# Fitting a minibinder to a surface of tyrosines and positive charges

A surface that mixes tyrosine rings with lysines and arginines poses two chemical problems at once. A binder has to cover the rings with nonpolar atoms while leaving the charged groups either in water or beside suitable partners. The target here, an HTH crp-type domain-containing protein from Cyanophyceae, presents such a surface to a 94-residue minibinder.

Target sequence: MRQQNFRAIVRLEHYLEHVAATQGTVAVAEGEALRARLTYYQIARAIGITYKECVRLFKQLQSGVNYQRGGKITVTDWQRLGEMKE

Starting binder: SEEEKEEVLKLQKDTKSAIEKYLKKPSKENKKKIDDLLEKLAKFLVEIGLDPGVAEDVAPDIYVGEDYEDDEDEIEKGHKKALKILNKEIKANQ

A model of the two together, with the target as the first chain:
């Protein structure tokens, strides 16, 4: 059975890139805020992971992405986020 | 609806009580109850079309420890922070 956590990080980063590209971003002081609202639950269902896994992934990735209640997502460092999926 | 609002408040109060019990008597059983209740609250809010609210505020502080080498002081700190946030929300909703 394949390790889901490694692939989950890759899927999350790719999903955020996809949403940023297709739905756009807004420049803010911290980086780029996604125009789309994407809650933990919605993301978990979209990329095929559990709610708990999604919450923990965002915590793990907090040096490159910020999550605020209600699915307000700001990517603070795209390069850093890409390196973390390694 | 009033039935949905009552269920949200019940789940918030149940989660608060579970956190209080865990802080008094740490155990795997008491921790699991917190984790399950918090997930149930978040799922219920999303299923009825509402912002999952405080469940998302406290989740990062609660979902710690099991798969990581967090020390007991950091785990306790996160649960105390979560309890403070949850108490504030319950008071606002009564």
């Amino acid at each position: 059975m394949r390790q889901q956590n490694f692939r989950a990080i890759v899927r999350l980063e790719h999903y955020l890139e996809h949403v940023a590209a297709t739905q756009g971003t807004v420049a803010v002081a911290e980086g780029e805020a996604l125009r789309a609202r994407l809650t933990y639950y919605q993301i978990a269902r979209a990329i095929g992971i559990t709610y708990k896994e999604c919450v923990r992934l965002f915590k793990q990735l907090q040096s490159g992405v910020n999550y605020q209640r209600g699915g307000k997502i700001t990517v603070t460092d795209w390069q850093r986020l890409g390196e973390m999926k390694e | 609806s009033e039935e949905e609002k009552e269920e949200v408040l019940k789940l918030q109060k149940d989660t608060k009580s579970a956190i209080e019990k865990y802080l008094k008597k740490p155990s795997k059983e008491n921790k699991k109850k917190i984790d399950d209740l918090l997930e149930k609250l978040a799922k219920f809010l999303v299923e009825i079309g509402l912002d999952p609210g405080v469940a998302e505020d406290v989740a990062p502080d609660i979902y710690v420890g099991e798969d990581y080498e967090d020390d007991e002081d950091e785990i306790e700190k996160g649960h105390k922070k979560a309890l403070k946030i949850l108490n504030k929300e319950i008071k606002a909703n009564q």

Every structure and outcome below comes from computer prediction, with nothing measured in an assay.

At the start, the binder's second helix lies against target Y41 and Y51. Its third helix crosses target Y40 and V55 and offers acidic side chains to target K52, R56 and R69. Each mutant is made from, and compared with, the best design so far, called the incumbent. Target residues are always marked as such, and all others belong to the binder.

## P60V

Is predicted binding gained or reduced with P60V? Gained, by a large margin. In the third helix, P60 touches target V55 and makes a backbone hydrogen bond to target K59, whereas valine settles against target Y40. Nearby, A59 shifts from target V55 to target Y51, E39 reaches target Y41, and Y63 loses its backbone hydrogen bond to target R56. Valine probably helps by covering a ring and relieving the strain proline puts on a helix. This mutant becomes the incumbent.

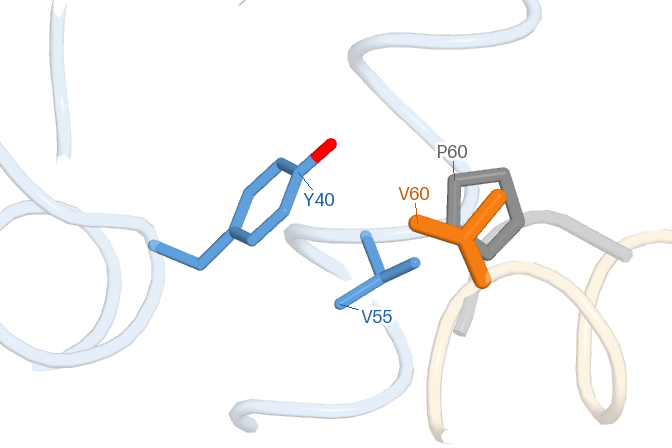
P60V beside target Y40 and V55, with the old side chain gray, the new one orange and target residues blue. The close-ups each come from a single predicted structure, whose polar contacts are dashed; the discussion ignores those that don't recur across predictions.

## D57E

Should D57E be kept or cut, or is it indifferent? Indifferent; predicted binding is about flat. The longer third-helix acid keeps the salt bridge to target R69 and adds packing against it. D67 gains a bridge to target K59, but K31 comes near the like-charged target K52. Either acid seems adequate at 57, and the incumbent stays.

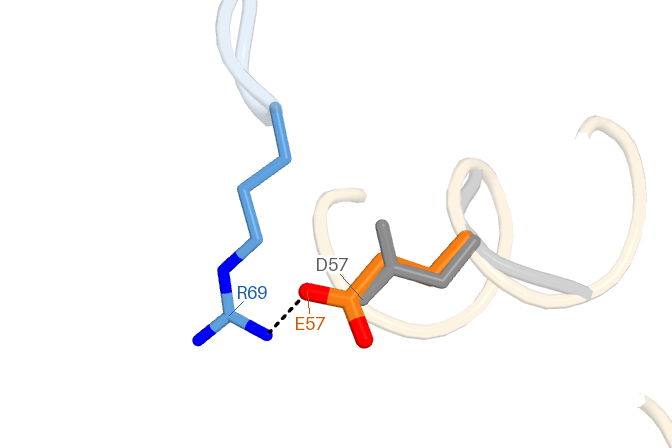
D57E with target R69.

## K43W and P52N

Is the K43W, P52N mutant predicted to bind better than the incumbent, worse or the same? Far worse. In the incumbent, second-helix K43 lies against target Y41 and loop residue P52 against target T39. The mutant has no reliable placement, so its contacts are unknown. Tryptophan may be too bulky, or the loop may need proline's rigidity.

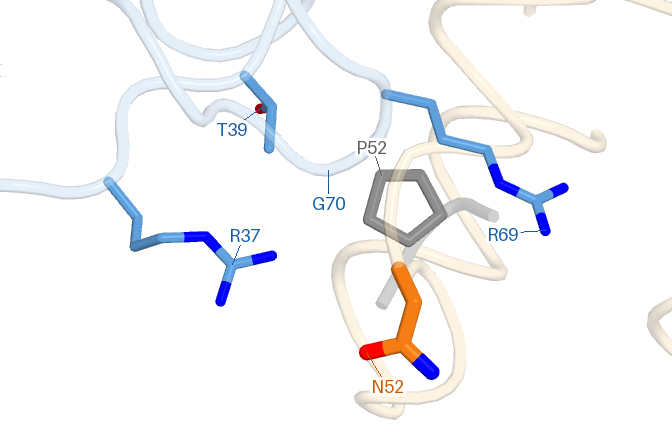
P52N laid onto the earlier pose, near target T39, R69 and G70.

## E56D and D67E

Does E56D with D67E improve predicted binding, or is the pair a liability? It improves binding. Both positions are in the third helix. The shorter D56 keeps contact with target Y40 and the hydrogen bond to target Y67, and trades a bond to the backbone of target G70 for hydrogen bonds to target Y51. E67 only grazes target R56, with which D67 formed a salt bridge.

Elsewhere, D51 pairs with target R69, the A55 backbone bonds to target Y51, and A59 regains target V55. A closer fit around 56 is plausible, though neither mutation is tested alone. Both pass into the new incumbent.

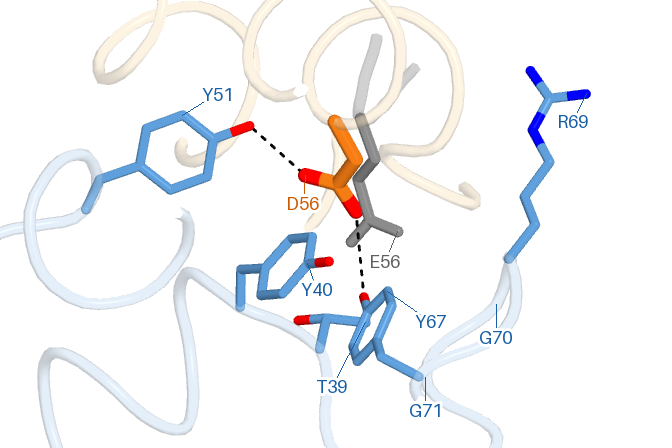
E56D among target Y40, Y51, Y67 and G70.

## E67V

How does E67V affect modelled binding? It impairs it severely. Glutamate and valine both make only glancing contact with target R56, so the contacts do not explain the drop. Charges attract over a distance, however, and an acid may be useful near target R56 and K59 without forming a salt bridge. E67 stays.

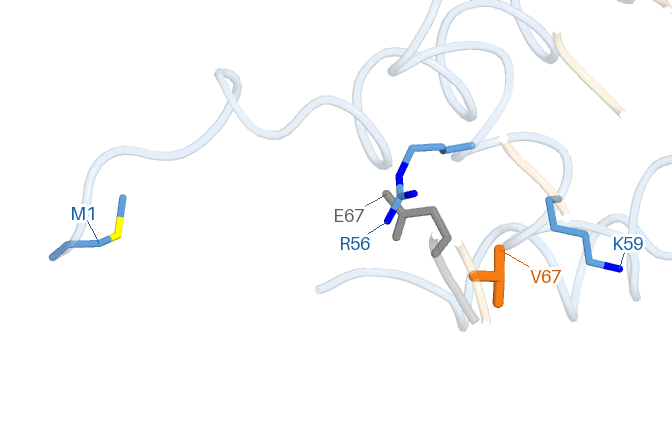
E67V near target R56 and K59.

## K31E, K43H and E67Q

Would the K31E, K43H, E67Q mutant be expected to bind better or worse than the incumbent? Worse. E31 replaces a repulsion with a salt bridge to target K52. H43 keeps the contact with target Y41 and adds a hydrogen bond, while A42 also reaches that ring. Neutral Q67 brushes target K59 instead of target R56. Losing the charge at 67 may outweigh these additions, which would agree with E67V, but the three effects cannot be separated.

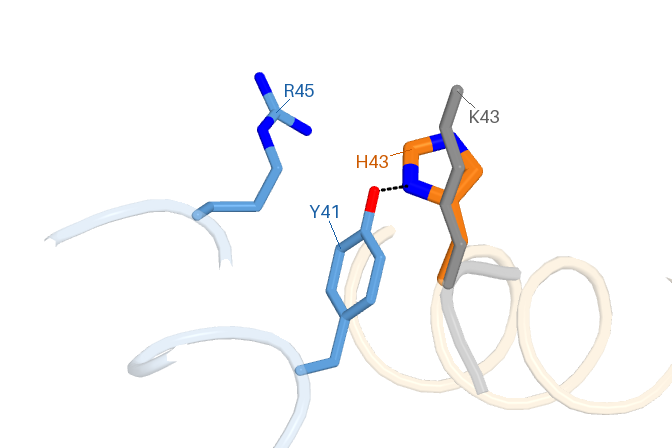
K43H with target Y41 and R45.

## E39R, Y63K and E67D

Do E39R, Y63K and E67D together raise or lower predicted binding? They lower it sharply. In the incumbent, second-helix E39 touches target Y41 and Y51, Y63 covers target K52, V55 and R56, and E67 skims target R56. No dependable complex emerges for the mutant. Aspartate at 67 was tolerated earlier, so suspicion falls on the lost ring and the two positive charges brought to a basic surface.

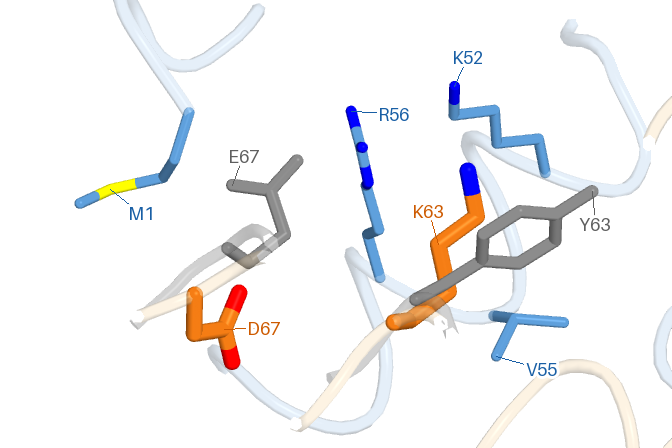
Y63K and E67D laid onto the earlier pose, near target K52, V55 and R56.

## K43R and E66A

What is the call on K43R with E66A: keep, cut or indifferent? Cut; predicted binding is much worse, and the binder's position becomes uncertain. Arginine preserves the charge of K43, beside target Y41. Alanine removes the third-helix acid that now pairs with target R56, making E66A the likelier, though unproven, cause.

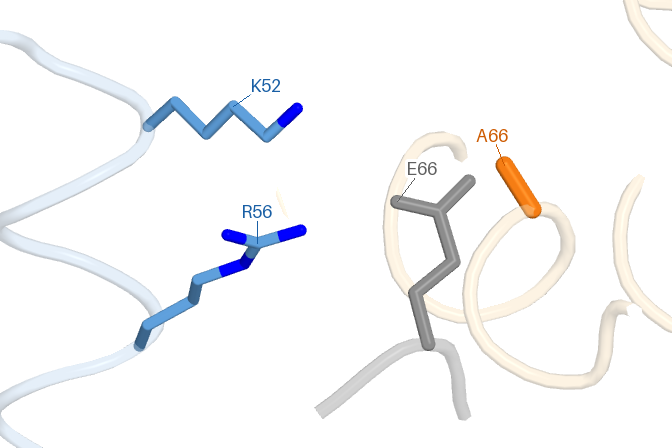
E66A laid onto the earlier pose, near target K52 and R56.

## D51E and E66Y

Is the D51E, E66Y mutant better, worse or the same in predicted binding? Far worse, with no trustworthy docking. Loop residue D51 pairs with target R69 in the incumbent, and glutamate retains that charge. Tyrosine cannot replace the salt bridge from E66 to target R56. Both mutants lacking the acid at 66 fare badly, suggesting that it matters, although each carries another change.

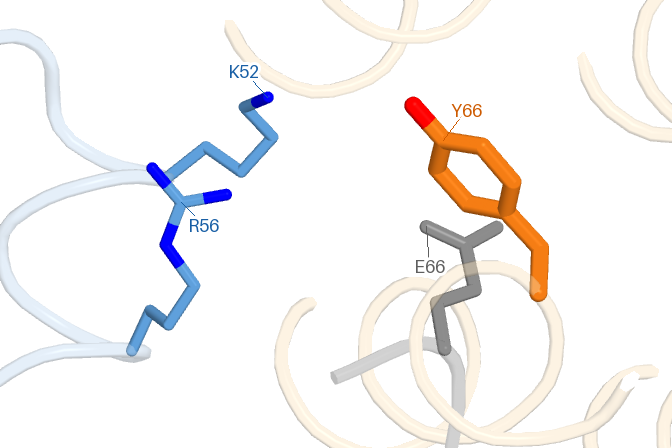
E66Y with target K52 and R56.

## E39Q, D57S and V60G

Do E39Q, D57S and V60G help modelled binding or hinder it? They hinder it greatly, leaving the interface unresolved. Glutamine neutralises E39 beside target Y41 and Y51, and serine removes the acid facing target R69. Glycine strips away the side chain covering target Y40 and tends to loosen a helix. Any of these could contribute.

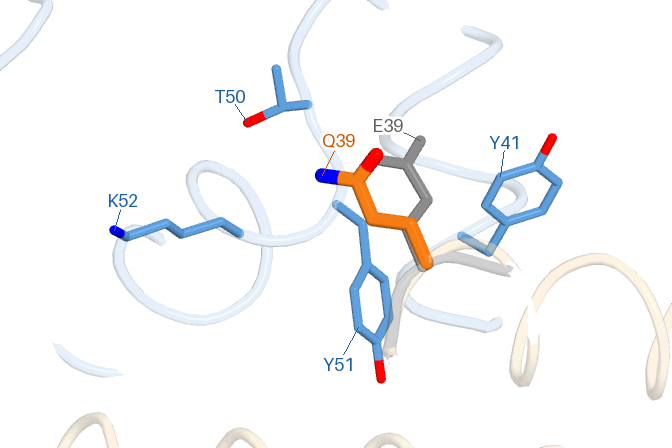
E39Q laid onto the earlier pose, near target Y41, Y51 and K52.

## V46F, G53Q and D56M

What is the predicted outcome of V46F, G53Q and D56M? Heavily impaired binding, with no settled arrangement of the chains. Second-helix V46 fits against target Y41 and Q42, loop residue G53 sits at the edge of target R69, and D56 hydrogen-bonds to target Y51 and Y67. All three replacements are larger, and methionine lacks the carboxylate, so crowding and lost hydrogen bonds are both possible causes.

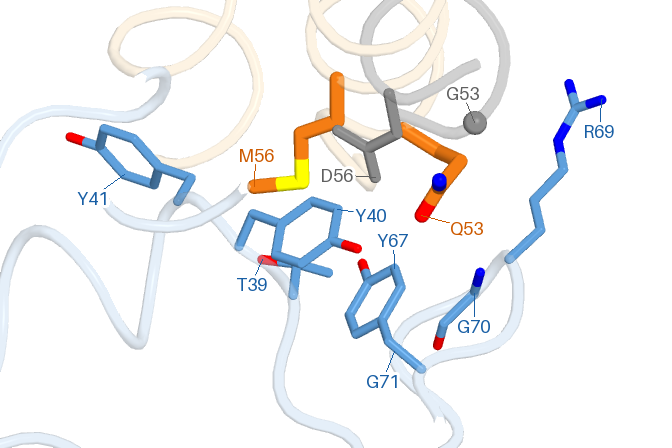
D56M and G53Q near target Y40, Y67, R69 and G70.

## D35M and V54L

Would D35M with V54L be expected to bind better or worse than the incumbent? Far worse; the model cannot place this binder with confidence. Methionine removes the second-helix salt bridge to target K52. Leucine enlarges a third-helix residue that only just reaches target R69. The lost charge pair is the more obvious suspect, but it is not isolated.

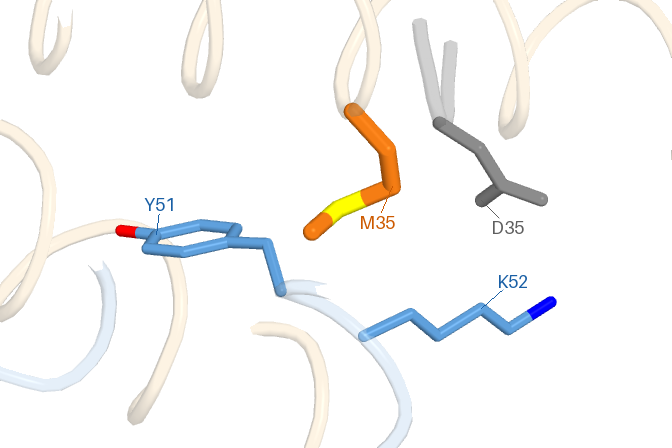
D35M with target Y51 and K52.

## D35N and D56P

Is predicted binding gained or reduced with D35N and D56P? Greatly reduced, and the binding geometry is uncertain. Asparagine keeps the shape of D35 but not its charge for target K52. Proline removes the side-chain hydrogen bonds from D56 to target Y51 and Y67 and may distort the helix. Either loss could be responsible.

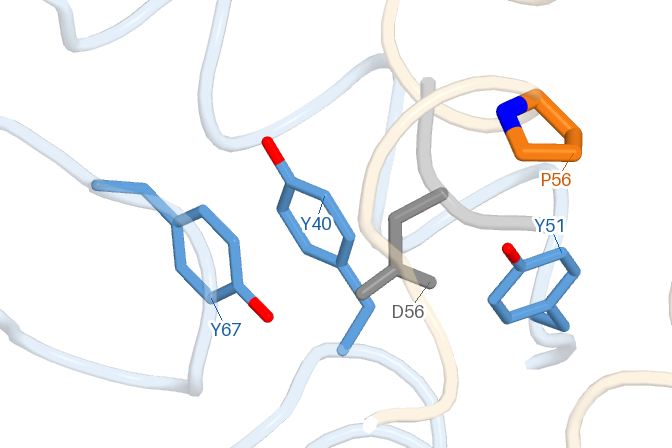
D56P laid onto the earlier pose, near target Y40, Y51 and Y67.

## V46K and V60E

Are V46K and V60E worth keeping, best cut or immaterial? Best cut; predicted binding falls steeply, and no credible complex forms. V46 meets target Y41 and Q42, and V60 meets target Y40. Placing charges at these nonpolar contacts probably costs their hydration and returns little.

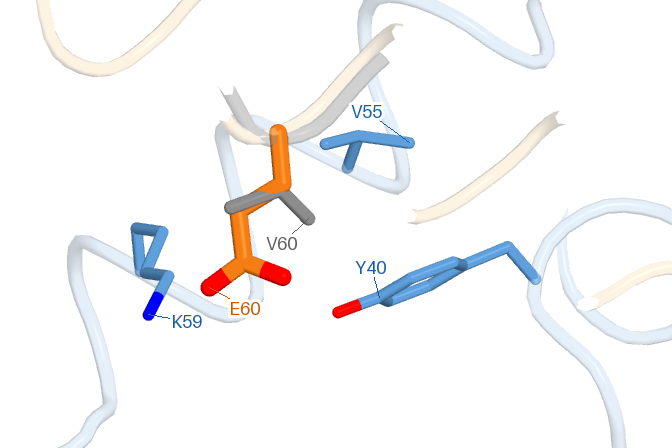
V60E laid onto the earlier pose, near target Y40, V55 and K59.

## D57Y and Y63F

Is the D57Y, Y63F mutant predicted to be better than the incumbent, worse or the same? Far worse, without a reliable binding position. Tyrosine at 57 gives up the salt bridge to target R69. Phenylalanine removes only a hydroxyl from the ring covering target K52, V55 and R56. The change at 57 is chemically the more drastic and seems the likelier cause.

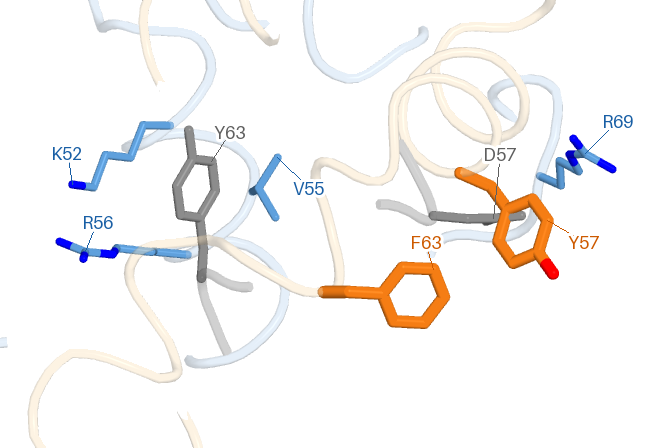
Y63F and D57Y laid onto the earlier pose, near target K52, V55, R56 and R69.

## A42Q and E67S

Is A42Q with E67S a predicted improvement or a liability? A serious liability, leaving the contacts undetermined. The small second-helix A42 nestles against target Y51, where glutamine may not fit. Serine removes the charge near target R56, echoing the other neutral replacements at 67.

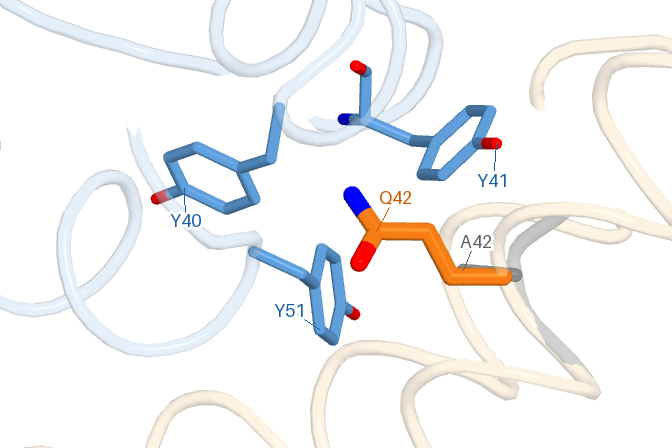
A42Q laid onto the earlier pose, near target Y40, Y41 and Y51.

## T15I, A55L and Y63F

How does modelled binding respond to T15I, A55L and Y63F? It improves. F63 keeps the tyrosine's contacts with target K52 and V55, adds target Y51, and meets target R56 through a backbone hydrogen bond instead of packing. In the same helix, L55 lightly touches target Y51, where A55 had a backbone hydrogen bond. First-helix position 15 makes no lasting target contact with either residue.

The surroundings shift too. A42 gains contact with target Y41, P52 with target G70, and D56 packs closer to target Y67. D56 loses its hydrogen bonds to target Y51, and D51 its bridge to target R69. Better nonpolar packing may explain the gain, but no single mutation can claim it. Since F63 is tolerated here, D57Y looks more responsible for the earlier drop. All three mutations enter the new incumbent.

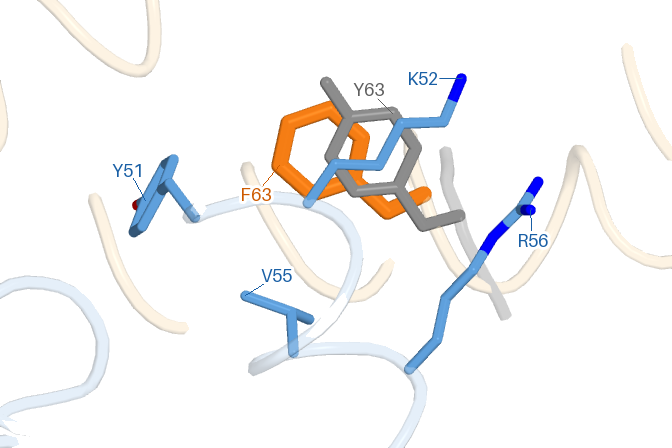
Y63F with target Y51, K52, V55 and R56.

## F44Y

Would F44Y be expected to bind better or worse than the incumbent? Neither; about the same. This second-helix position has no consistent target contact with or without the hydroxyl, which probably explains the indifference. F44 stays.

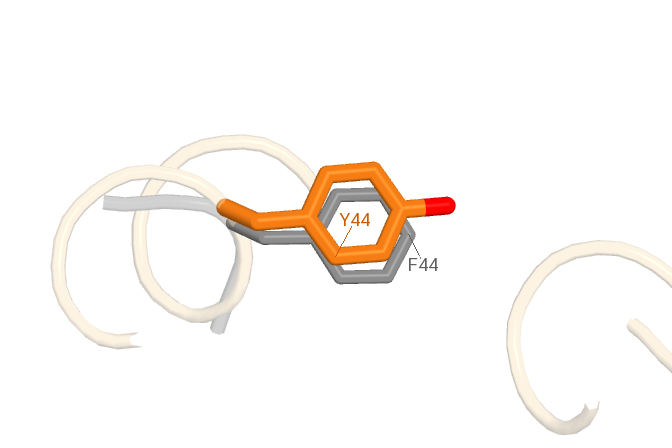
F44Y, with no target residue close enough to draw.

## K31E, E47I and V54A

Is predicted binding gained or reduced with K31E, E47I and V54A? Neither; it is essentially unchanged. Second-helix position 31, now out of steady contact, gains a salt bridge to target K52. Position 47 remains off the interface, and 54 still only skims target R69. The new bridge may add little because D35 already serves that lysine. The incumbent stays.

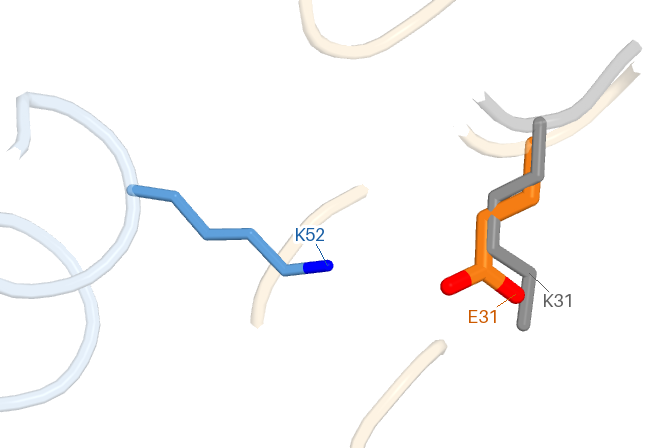
K31E with target K52.

## What this target wants from a binder

The best design carries T15I, A55L, E56D, P60V, Y63F and D67E. Its complex is confidently modelled, and its predicted binding is far better than that of the starting design.

Final binder: SEEEKEEVLKLQKDIKSAIEKYLKKPSKENKKKIDDLLEKLAKFLVEIGLDPGVLDDVAVDIFVGEEYEDDEDEIEKGHKKALKILNKEIKANQ

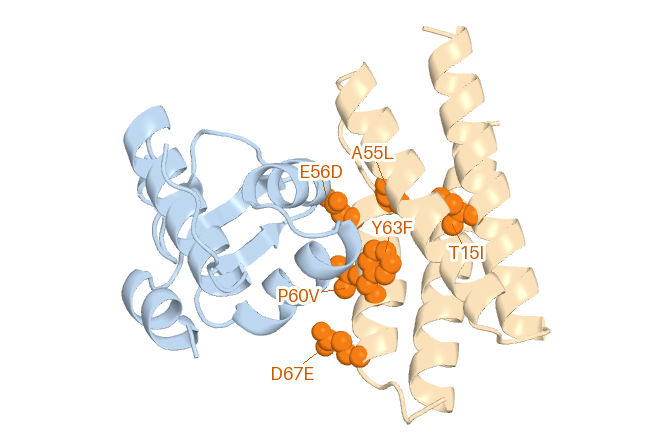
The final complex, with the target pale blue, the binder pale orange and side chains changed from the start as orange spheres.

The predictions favor close nonpolar cover for the target's tyrosines. V60, the one improvement tested alone, meets target Y40 and V55, while an aromatic ring at 63 spans target Y51, K52 and V55. Compact A42, V46 and A59, along with the stems of E39 and K43, cover target Y41 and Y51. P52 rests against target T39 and G70.

Around this patch, they favor acids: D35 for target K52, either acid at 57 for target R69, E66 for target K52 and R56, and a negative charge at 67 near target R56. In the final design, D56 hydrogen-bonds to target Y67 and the backbone of target G70.

They disfavor neutralising those acids, charging the nonpolar contacts, enlarging snug side chains, and putting proline or glycine into the third helix. Most of these warnings rest on combined mutations, so they are less certain than the lessons of P60V and E67V. An extra salt bridge does not by itself ensure better predicted binding.